**Reading a predicted interface, one substitution at a time**

The target is a septum formation-related domain-containing protein from Acidimicrobiia, and the binder is a 73-residue minibinder.

Target sequence: MKFAVVALCALLGITGCTTDRSASFGDQSVRDSSGRITSGGKVGVLRLMPGDCFILGADEIEVVDGVPCEDDHNAEVFSIFELASTDWPGSRAVAQVAEKGCVDRFRGATGHAFDPVHVAITGYAPSEQSWGDDRKVLCVVTTHDLGSVRGRVTK

Starting binder: MSKKELKYKINKIIFKIVFKINIKYLRELKKKAIETGDYEKYYKKRDKAYKIFNEIVIELNMPFFWFYQKKEN

This is the structural model for those sequences.
């Protein structure tokens, strides 16, 4: 009895679980087979897809509340594109190319001309740190004051 | 924690505070503009706030940009 219990405990005691509480939140939403959010949850912005609706809060911009587009939201991803494969061009140059790229893609993604009176274009652009691995621009349409809307703008 | 990591964390907090204050103020100005039909102050302050947001994002090298392209002919 004692020998078997001691041997079993020694074998079970070698589990190397690593817990990393600093890891980004992935995607805690529920999605259907087409990838559309059907039940809300926390979504890291790098996991957002075109057509995703979310709540962008003033307190947090890197992890957002992904929600069904028929629910209240203030932001929608309308396009994702990659910047050209070159050396890091600098933060200002990346911001300019990302802005132009998102503005140029708005009509194609939504079927409507961009109306800066009613909506804003914002987004997430590569940093110098991500340039070797991730050069994606995430194009987002928002209300100017983060006020709520319902429905999607993408087709 | 390194000095670089601490500086970045502090700068993110500063950005979030500046962002929150300006969004709250813009909401109040929009409410007044709807009530009066006069949007001039709201548009002026909104454009200024977006300029501030973009300069902070660029200065801090954040993986986020906030822009609003005003189209004028």

Every structure and every verdict below is a structure prediction model's view of the interface; nothing here was measured in a lab.

Tell me if K7E, F65L and K71A, made together on the starting design, compromise binding. They don't; predicted binding gets better, and all three carry forward into the working design. Position 65 sits in the binder's C-terminal loop. Phe65 packs against the target's Thr122 and Tyr124, while Leu65 nestles against Ala95 and pairs backbone to backbone with Gly123. The smaller side chain may simply fit better there. Residue 7 has no steady contact before or after, and Ala71 only grazes Val117, but the three were never separated.

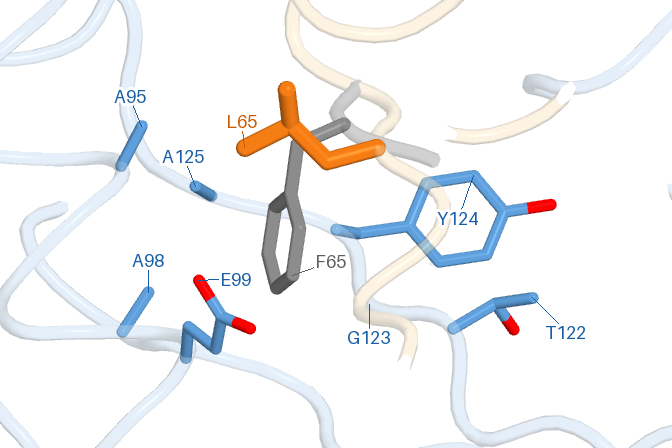
F65L in close-up, with the old side chain in gray, the new one in orange and target residues including Ala95, Thr122 and Gly123 in blue. These views use one predicted model apiece and draw its polar contacts as dashes; the text follows the consensus of the predictions, so the two can differ.

Evaluate K4H, Y8W and K20Y, all in the first helix of the working design: better binder, worse binder, or equivalent? A worse binder, by prediction, so the working design stands. Lys4 loses its salt bridge with the target's Glu128, Tyr8 gives up a hydrogen bond to Glu62, and Lys20 no longer has a salt bridge with Asp59, though Tyr20 still packs on Ala58. The whole pose shifts as well. Losing positive charge beside acidic target residues plausibly hurts, but the blame can't be divided.

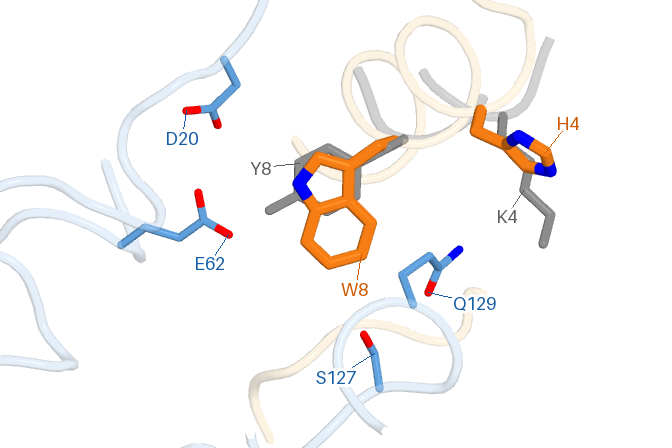
Y8W and K4H, with the old binder laid onto the new pose, near the target's Asp20, Glu62 and Gln129.

What's the likely effect of K4L, K16I and E55H? Likely a large loss in binding, and the working design is kept. Lys4 and Lys16, in the first helix, form salt bridges with the target's Glu128 and Glu60; Glu55, in the second, forms one with Arg92. The replacements form none: Leu4 packs on Gln129, Ile16 on Asp59, and His55 finds no steady partner. Three charge pairs vanishing at once probably accounts for much of the predicted drop.

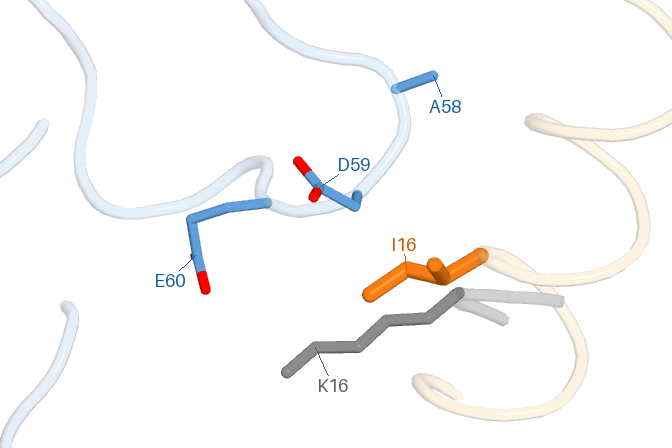
K16I in close-up, beside the target's Ala58, Asp59 and Glu60.

Is binding to the target enhanced by the K20Y and W66G variant? Yes, the prediction is enhanced binding, and both substitutions join the working design. Trp66, in the C-terminal loop, packs on Ala120, Thr122 and Leu146. Gly66 gives up that surface, but its backbone now hydrogen-bonds to Thr122; perhaps the bulky ring had kept the loop from settling closely. Tyr20 only brushes Ala58 and loses the salt bridge with Asp59, yet the pair still gains. Elsewhere, the binder's Glu59 picks up a salt bridge with the target's Arg92.

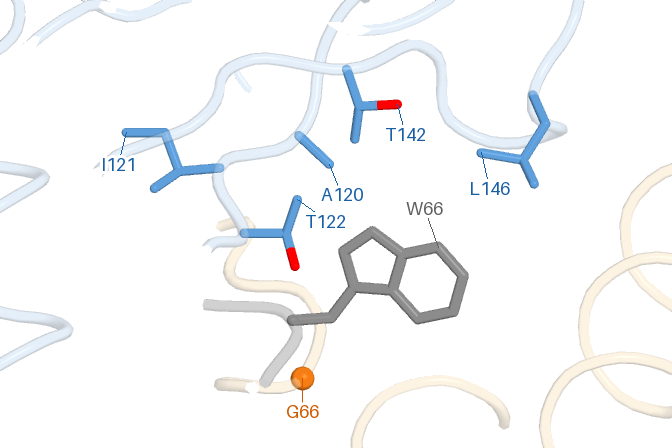
W66G in close-up, with the target's Ala120, Thr122 and Leu146.

Categorise Y42K, Y50K and G66S: affinity-enhancing, affinity-reducing, or affinity-neutral. Affinity-reducing, the model predicts, so none is adopted. Tyr50, in the second helix, packs on the target's His144 and hydrogen-bonds to both its side chain and its backbone. Lys50 keeps only the packing. In the loop, Ser66 loses the backbone hydrogen bond to Thr122 that Gly66 makes. Tyr42 was barely in contact to begin with. The lost hydrogen bonds are a reasonable explanation, though the share of each substitution is unknown.

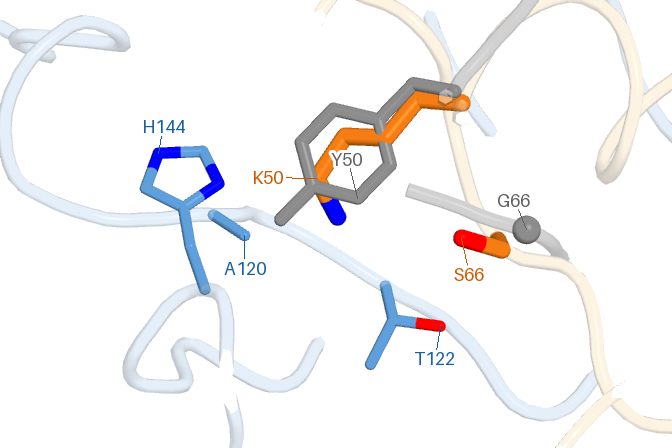
Y50K and G66S in close-up, with the target's Ala120, Thr122 and His144.

Tell me if K16E and E72K compromise binding. Yes, predicted binding is badly compromised, and the working design is unchanged. Lys16 packs on Ala58 and Asp59 and forms a salt bridge with Asp59. Glutamate would set a negative charge against a negative one, which likely repels. Glu72, near the chain's end, has no steady contact to lose. The model can't place this variant with confidence, so there are no new contacts to read.

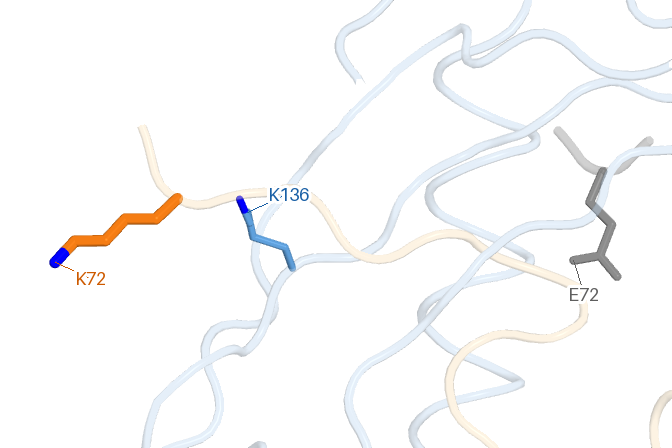
E72K, with the variant laid onto the earlier design's pose, near the target's Lys136.

Evaluate R46I, P63I and Y68I: better binder, worse binder, or equivalent? A far worse binder, by prediction, and the working design stays. Arg46, in the second helix, reaches the backbone of Pro116 and Val117 and also hydrogen-bonds to His144. Pro63 and Tyr68, in the loop, pack on Ile61 and on Glu99 and Ile121 respectively. Isoleucine has no polar side-chain group, so it can't replace the arginine's hydrogen bonds. With no reliable pose for the variant, the three effects can't be told apart.

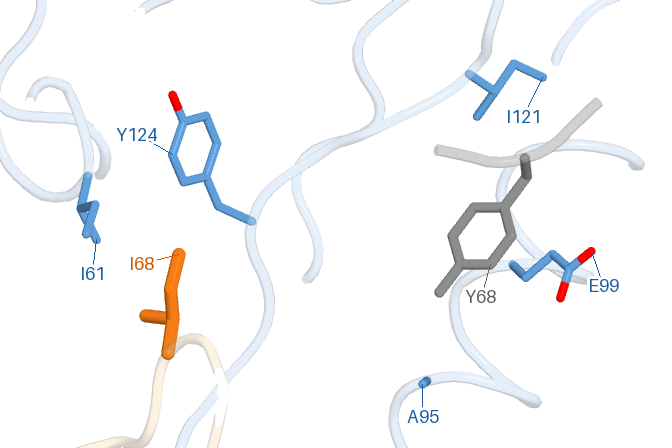
Y68I, with the variant laid onto the earlier design's pose, near the target's Glu99 and Ile121.

What's the likely effect of R46I and N61S? Likely a large loss in binding, so neither is kept. This time the model does show an interface. Ile46 still packs on His144, but every hydrogen bond Arg46 made is gone. Ser61, just after the second helix, merely grazes the target's Ser91, where Asn61 hydrogen-bonds to it. The salt bridge between the binder's Glu59 and Arg92 disappears too. Lost polar contacts are the likeliest cause.

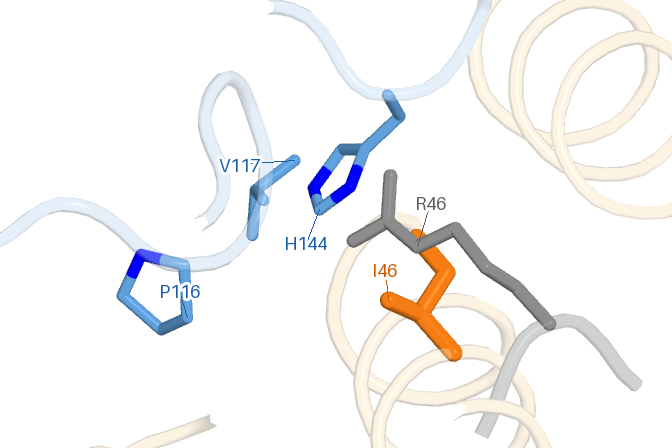
R46I in close-up, with the target's Pro116, Val117 and His144.

Is binding to the target enhanced by the Y20D and L65G variant? No, it is predicted to be greatly diminished, and the working design carries on. Leu65 packs on Ala98, Thr122, Gly123 and Ala125, and glycine has no side chain to fill that space. Tyr20, in the first helix, only skims Ala58, but an aspartate there would bring negative charge close to the target's Asp59. Either could be to blame, and the model offers no dependable pose to decide between them.

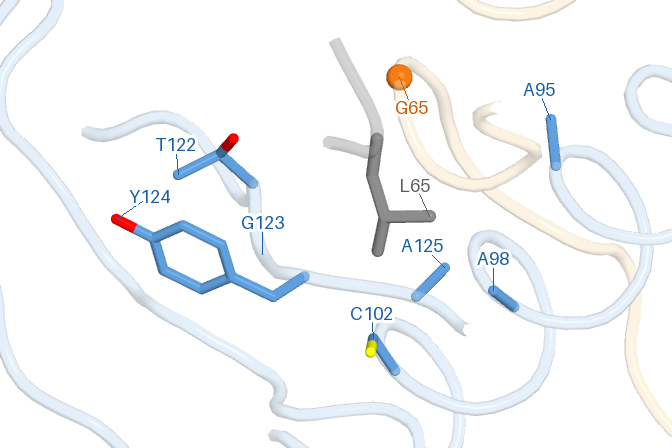
L65G, with the variant laid onto the earlier design's pose, near the target's Ala98, Thr122 and Gly123.

Categorise K16E and R27L: affinity-enhancing, affinity-reducing, or affinity-neutral. Strongly affinity-reducing, by prediction, with no change to the working design. Both residues are on the first helix and both face acidic target residues: Lys16 pairs with Asp59, while Arg27 packs on Asp145 and hydrogen-bonds to its backbone. One substitution reverses a charge and the other removes one, which probably weakens the helix's hold. Again, no trustworthy pose emerges.

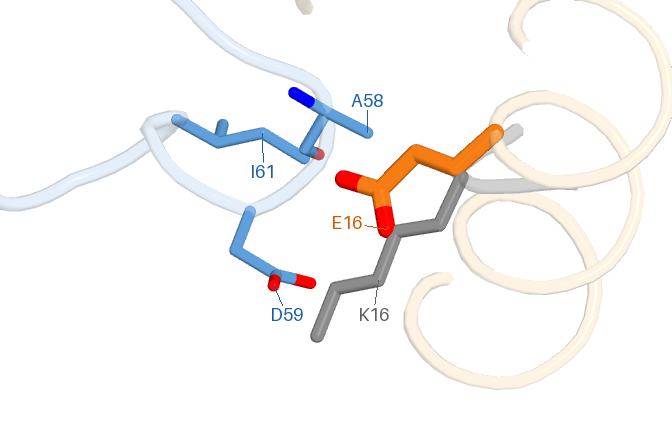
K16E, with the variant laid onto the earlier design's pose, near the target's Ala58, Asp59 and Ile61.

Tell me if F15E, K16M and Y50L compromise binding. Yes, severely, according to the prediction, and the working design is retained. Phe15 packs on the target's Ile61, a greasy contact that a charged glutamate suits poorly. Met16 can't form Lys16's salt bridge with Asp59, and Leu50 can't make Tyr50's hydrogen bonds to His144. The model finds no confident placement, and the trio leaves the main culprit open.

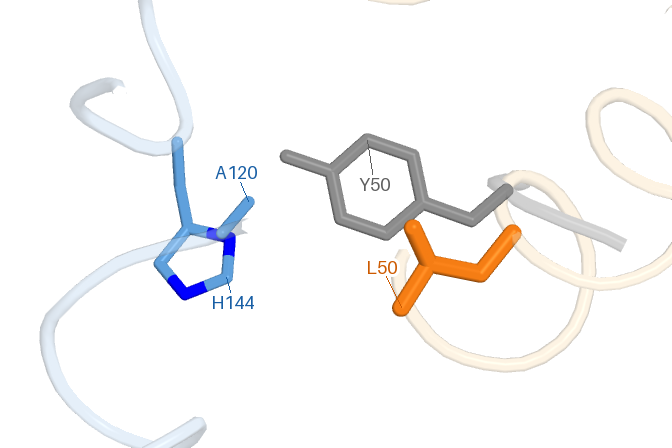
Y50L, with the variant laid onto the earlier design's pose, near the target's Ala120 and His144.

Evaluate F64V and F67M, both in the C-terminal loop: better binder, worse binder, or equivalent? Equivalent, as far as the model can tell, so the working design keeps its phenylalanines. Val64 still packs on Tyr124, exchanging Leu56 for Ile61. Met67 holds on to Thr122 and Thr142 but drops Ala120. Both replacements remain hydrophobic, which may be why little changes, even with the Glu59 salt bridge to Arg92 lost.

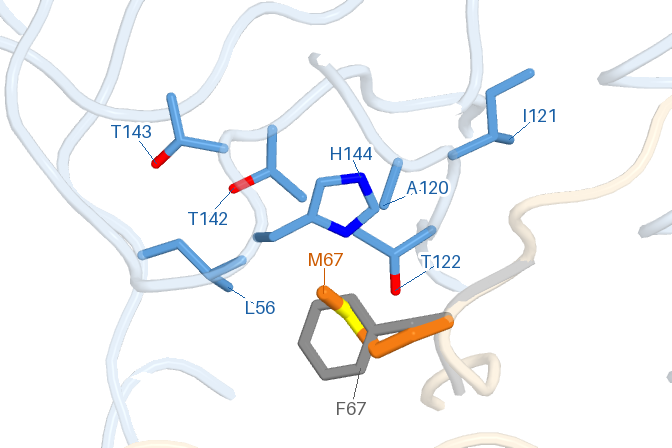
F67M in close-up, with the target's Ala120, Thr122 and Thr142.

What's the likely effect of K16Y and F64L? Likely a large loss in binding, and the working design holds. Phe64 packs on Leu56 and Tyr124, and leucine is at least still hydrophobic. Tyrosine at 16, by contrast, has no positive charge to pair with Asp59, so it is the likelier problem. That remains a suspicion, since the two were not tried separately and no firm pose is predicted.

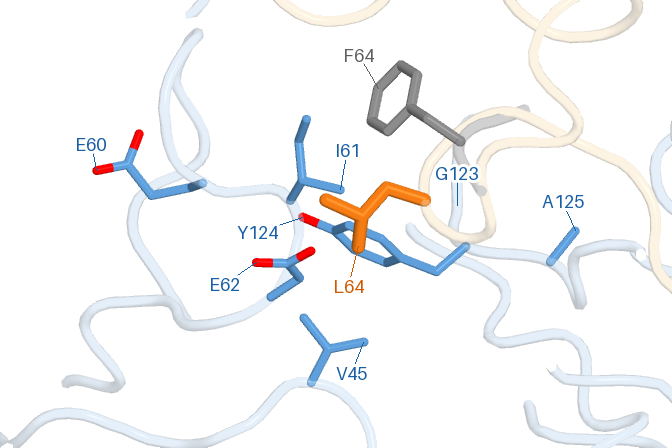
F64L, with the variant laid onto the earlier design's pose, near the target's Ile61, Gly123 and Tyr124.

Is binding to the target enhanced by the L65H, F67L and Q69F variant? No, the model expects it to be much diminished, and nothing is carried forward. The loop moves and the pose shifts. His65 only lightly touches its new neighbors and loses the backbone pairing with Gly123, Leu67 skims Thr122 and Gly123, and Phe69 trades His144 for Thr122. Polar histidine is probably a poor match for the pocket Leu65 fills, though the other two changes may contribute.

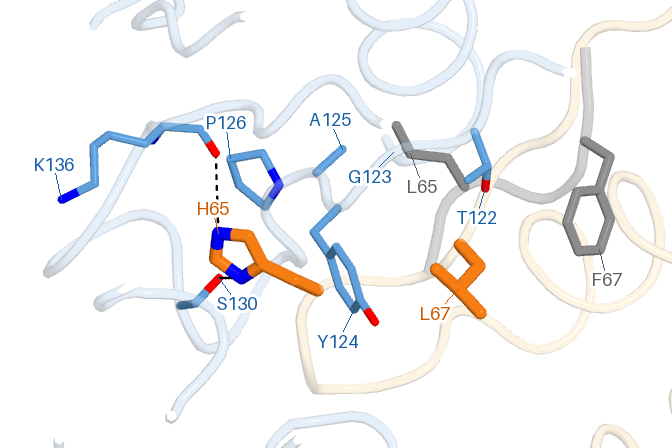
L65H and F67L, with the old binder laid onto the new pose, near the target's Thr122, Gly123 and Ala125.

Categorise Y42F and R46L: affinity-enhancing, affinity-reducing, or affinity-neutral. Affinity-reducing, by prediction, so the working design stays put. Leu46 keeps its packing on His144 but, like isoleucine before it, makes none of Arg46's hydrogen bonds to Pro116, Val117 and His144. That is the likely cause, because Tyr42 only grazes His144 in the first place.

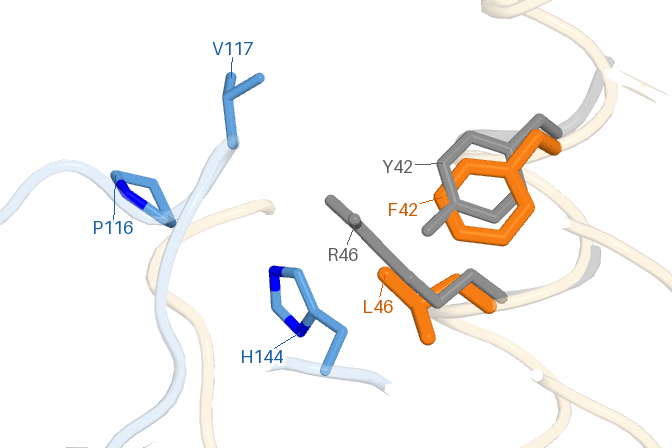
R46L and Y42F in close-up, with the target's Pro116, Val117 and His144.

Tell me if Y43G and E55D, both in the second helix, compromise binding. Yes, heavily, in the model's prediction, and neither is adopted. Asp55 preserves the salt bridge with Arg92, so the contacts give little reason to blame it. Gly43 loses Tyr43's packing on Val117, and glycine also tends to loosen helices, which makes it the stronger suspect. Arg46's hydrogen bond to the Val117 backbone goes as well.

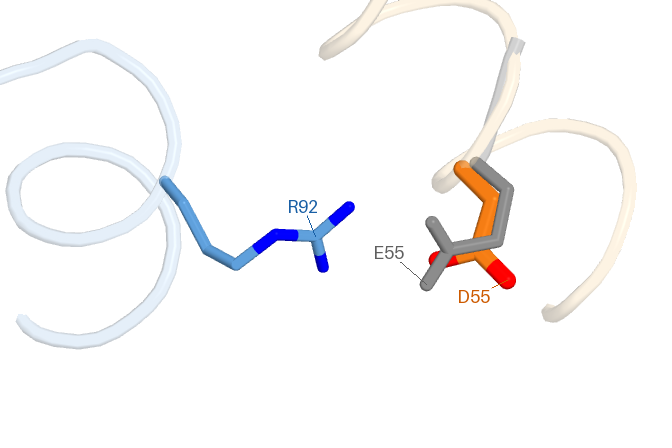
E55D in close-up, beside the target's Arg92.

With all the variants told, the best design is the one carrying K7E, K20Y, F65L, W66G and K71A. It is predicted to bind far better than the starting design, with a confidently modelled interface.

Final binder: MSKKELEYKINKIIFKIVFYINIKYLRELKKKAIETGDYEKYYKKRDKAYKIFNEIVIELNMPFLGFYQKAEN

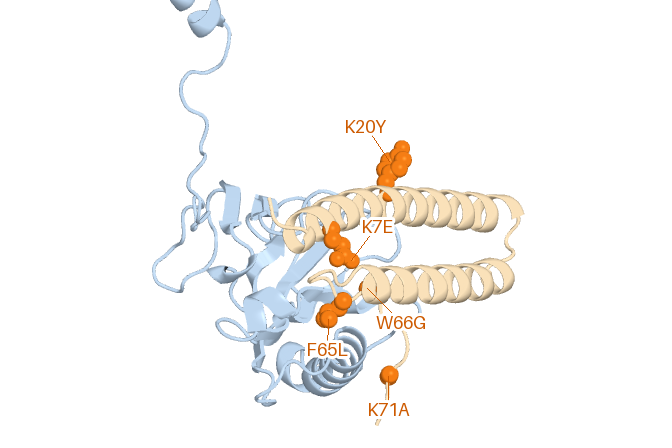
The whole final complex, with the target in pale blue, the binder in pale orange and the side chains that differ from the start as orange spheres.

What does this target want from a binder? The predictions favor a positively charged first helix. Lys16 faces Asp59, and every variant that replaced it, whether with Ile, Glu, Met or Tyr, fell far, though always alongside other substitutions. Lys12, Arg27 and Lys30 similarly meet Glu62 and Asp145; of these only Arg27 was varied, in a losing pair. Position 20 is more forgiving: tyrosine is accepted there, while aspartate appeared only in a failed pair. Phe15 should probably stay hydrophobic against Ile61.

On the second helix, the predictions favor side chains that can hydrogen-bond around His144. Arg46 lost out each time Ile or Leu replaced it, and Tyr50 each time Lys or Leu did, again always in company. Tyr43 looks worth keeping for Val117, and an acidic residue at 55 for Arg92.

In the C-terminal loop, a mid-sized hydrophobic residue suits position 65: leucine arrived with a gain, while glycine and histidine came with large losses. Glycine at 66 lets the backbone meet Thr122. Positions 64 and 67 want hydrophobic side chains, with Val and Met tolerated together. Above all, avoid negative charge near Asp59, and avoid purely greasy replacements where a side chain is making hydrogen bonds.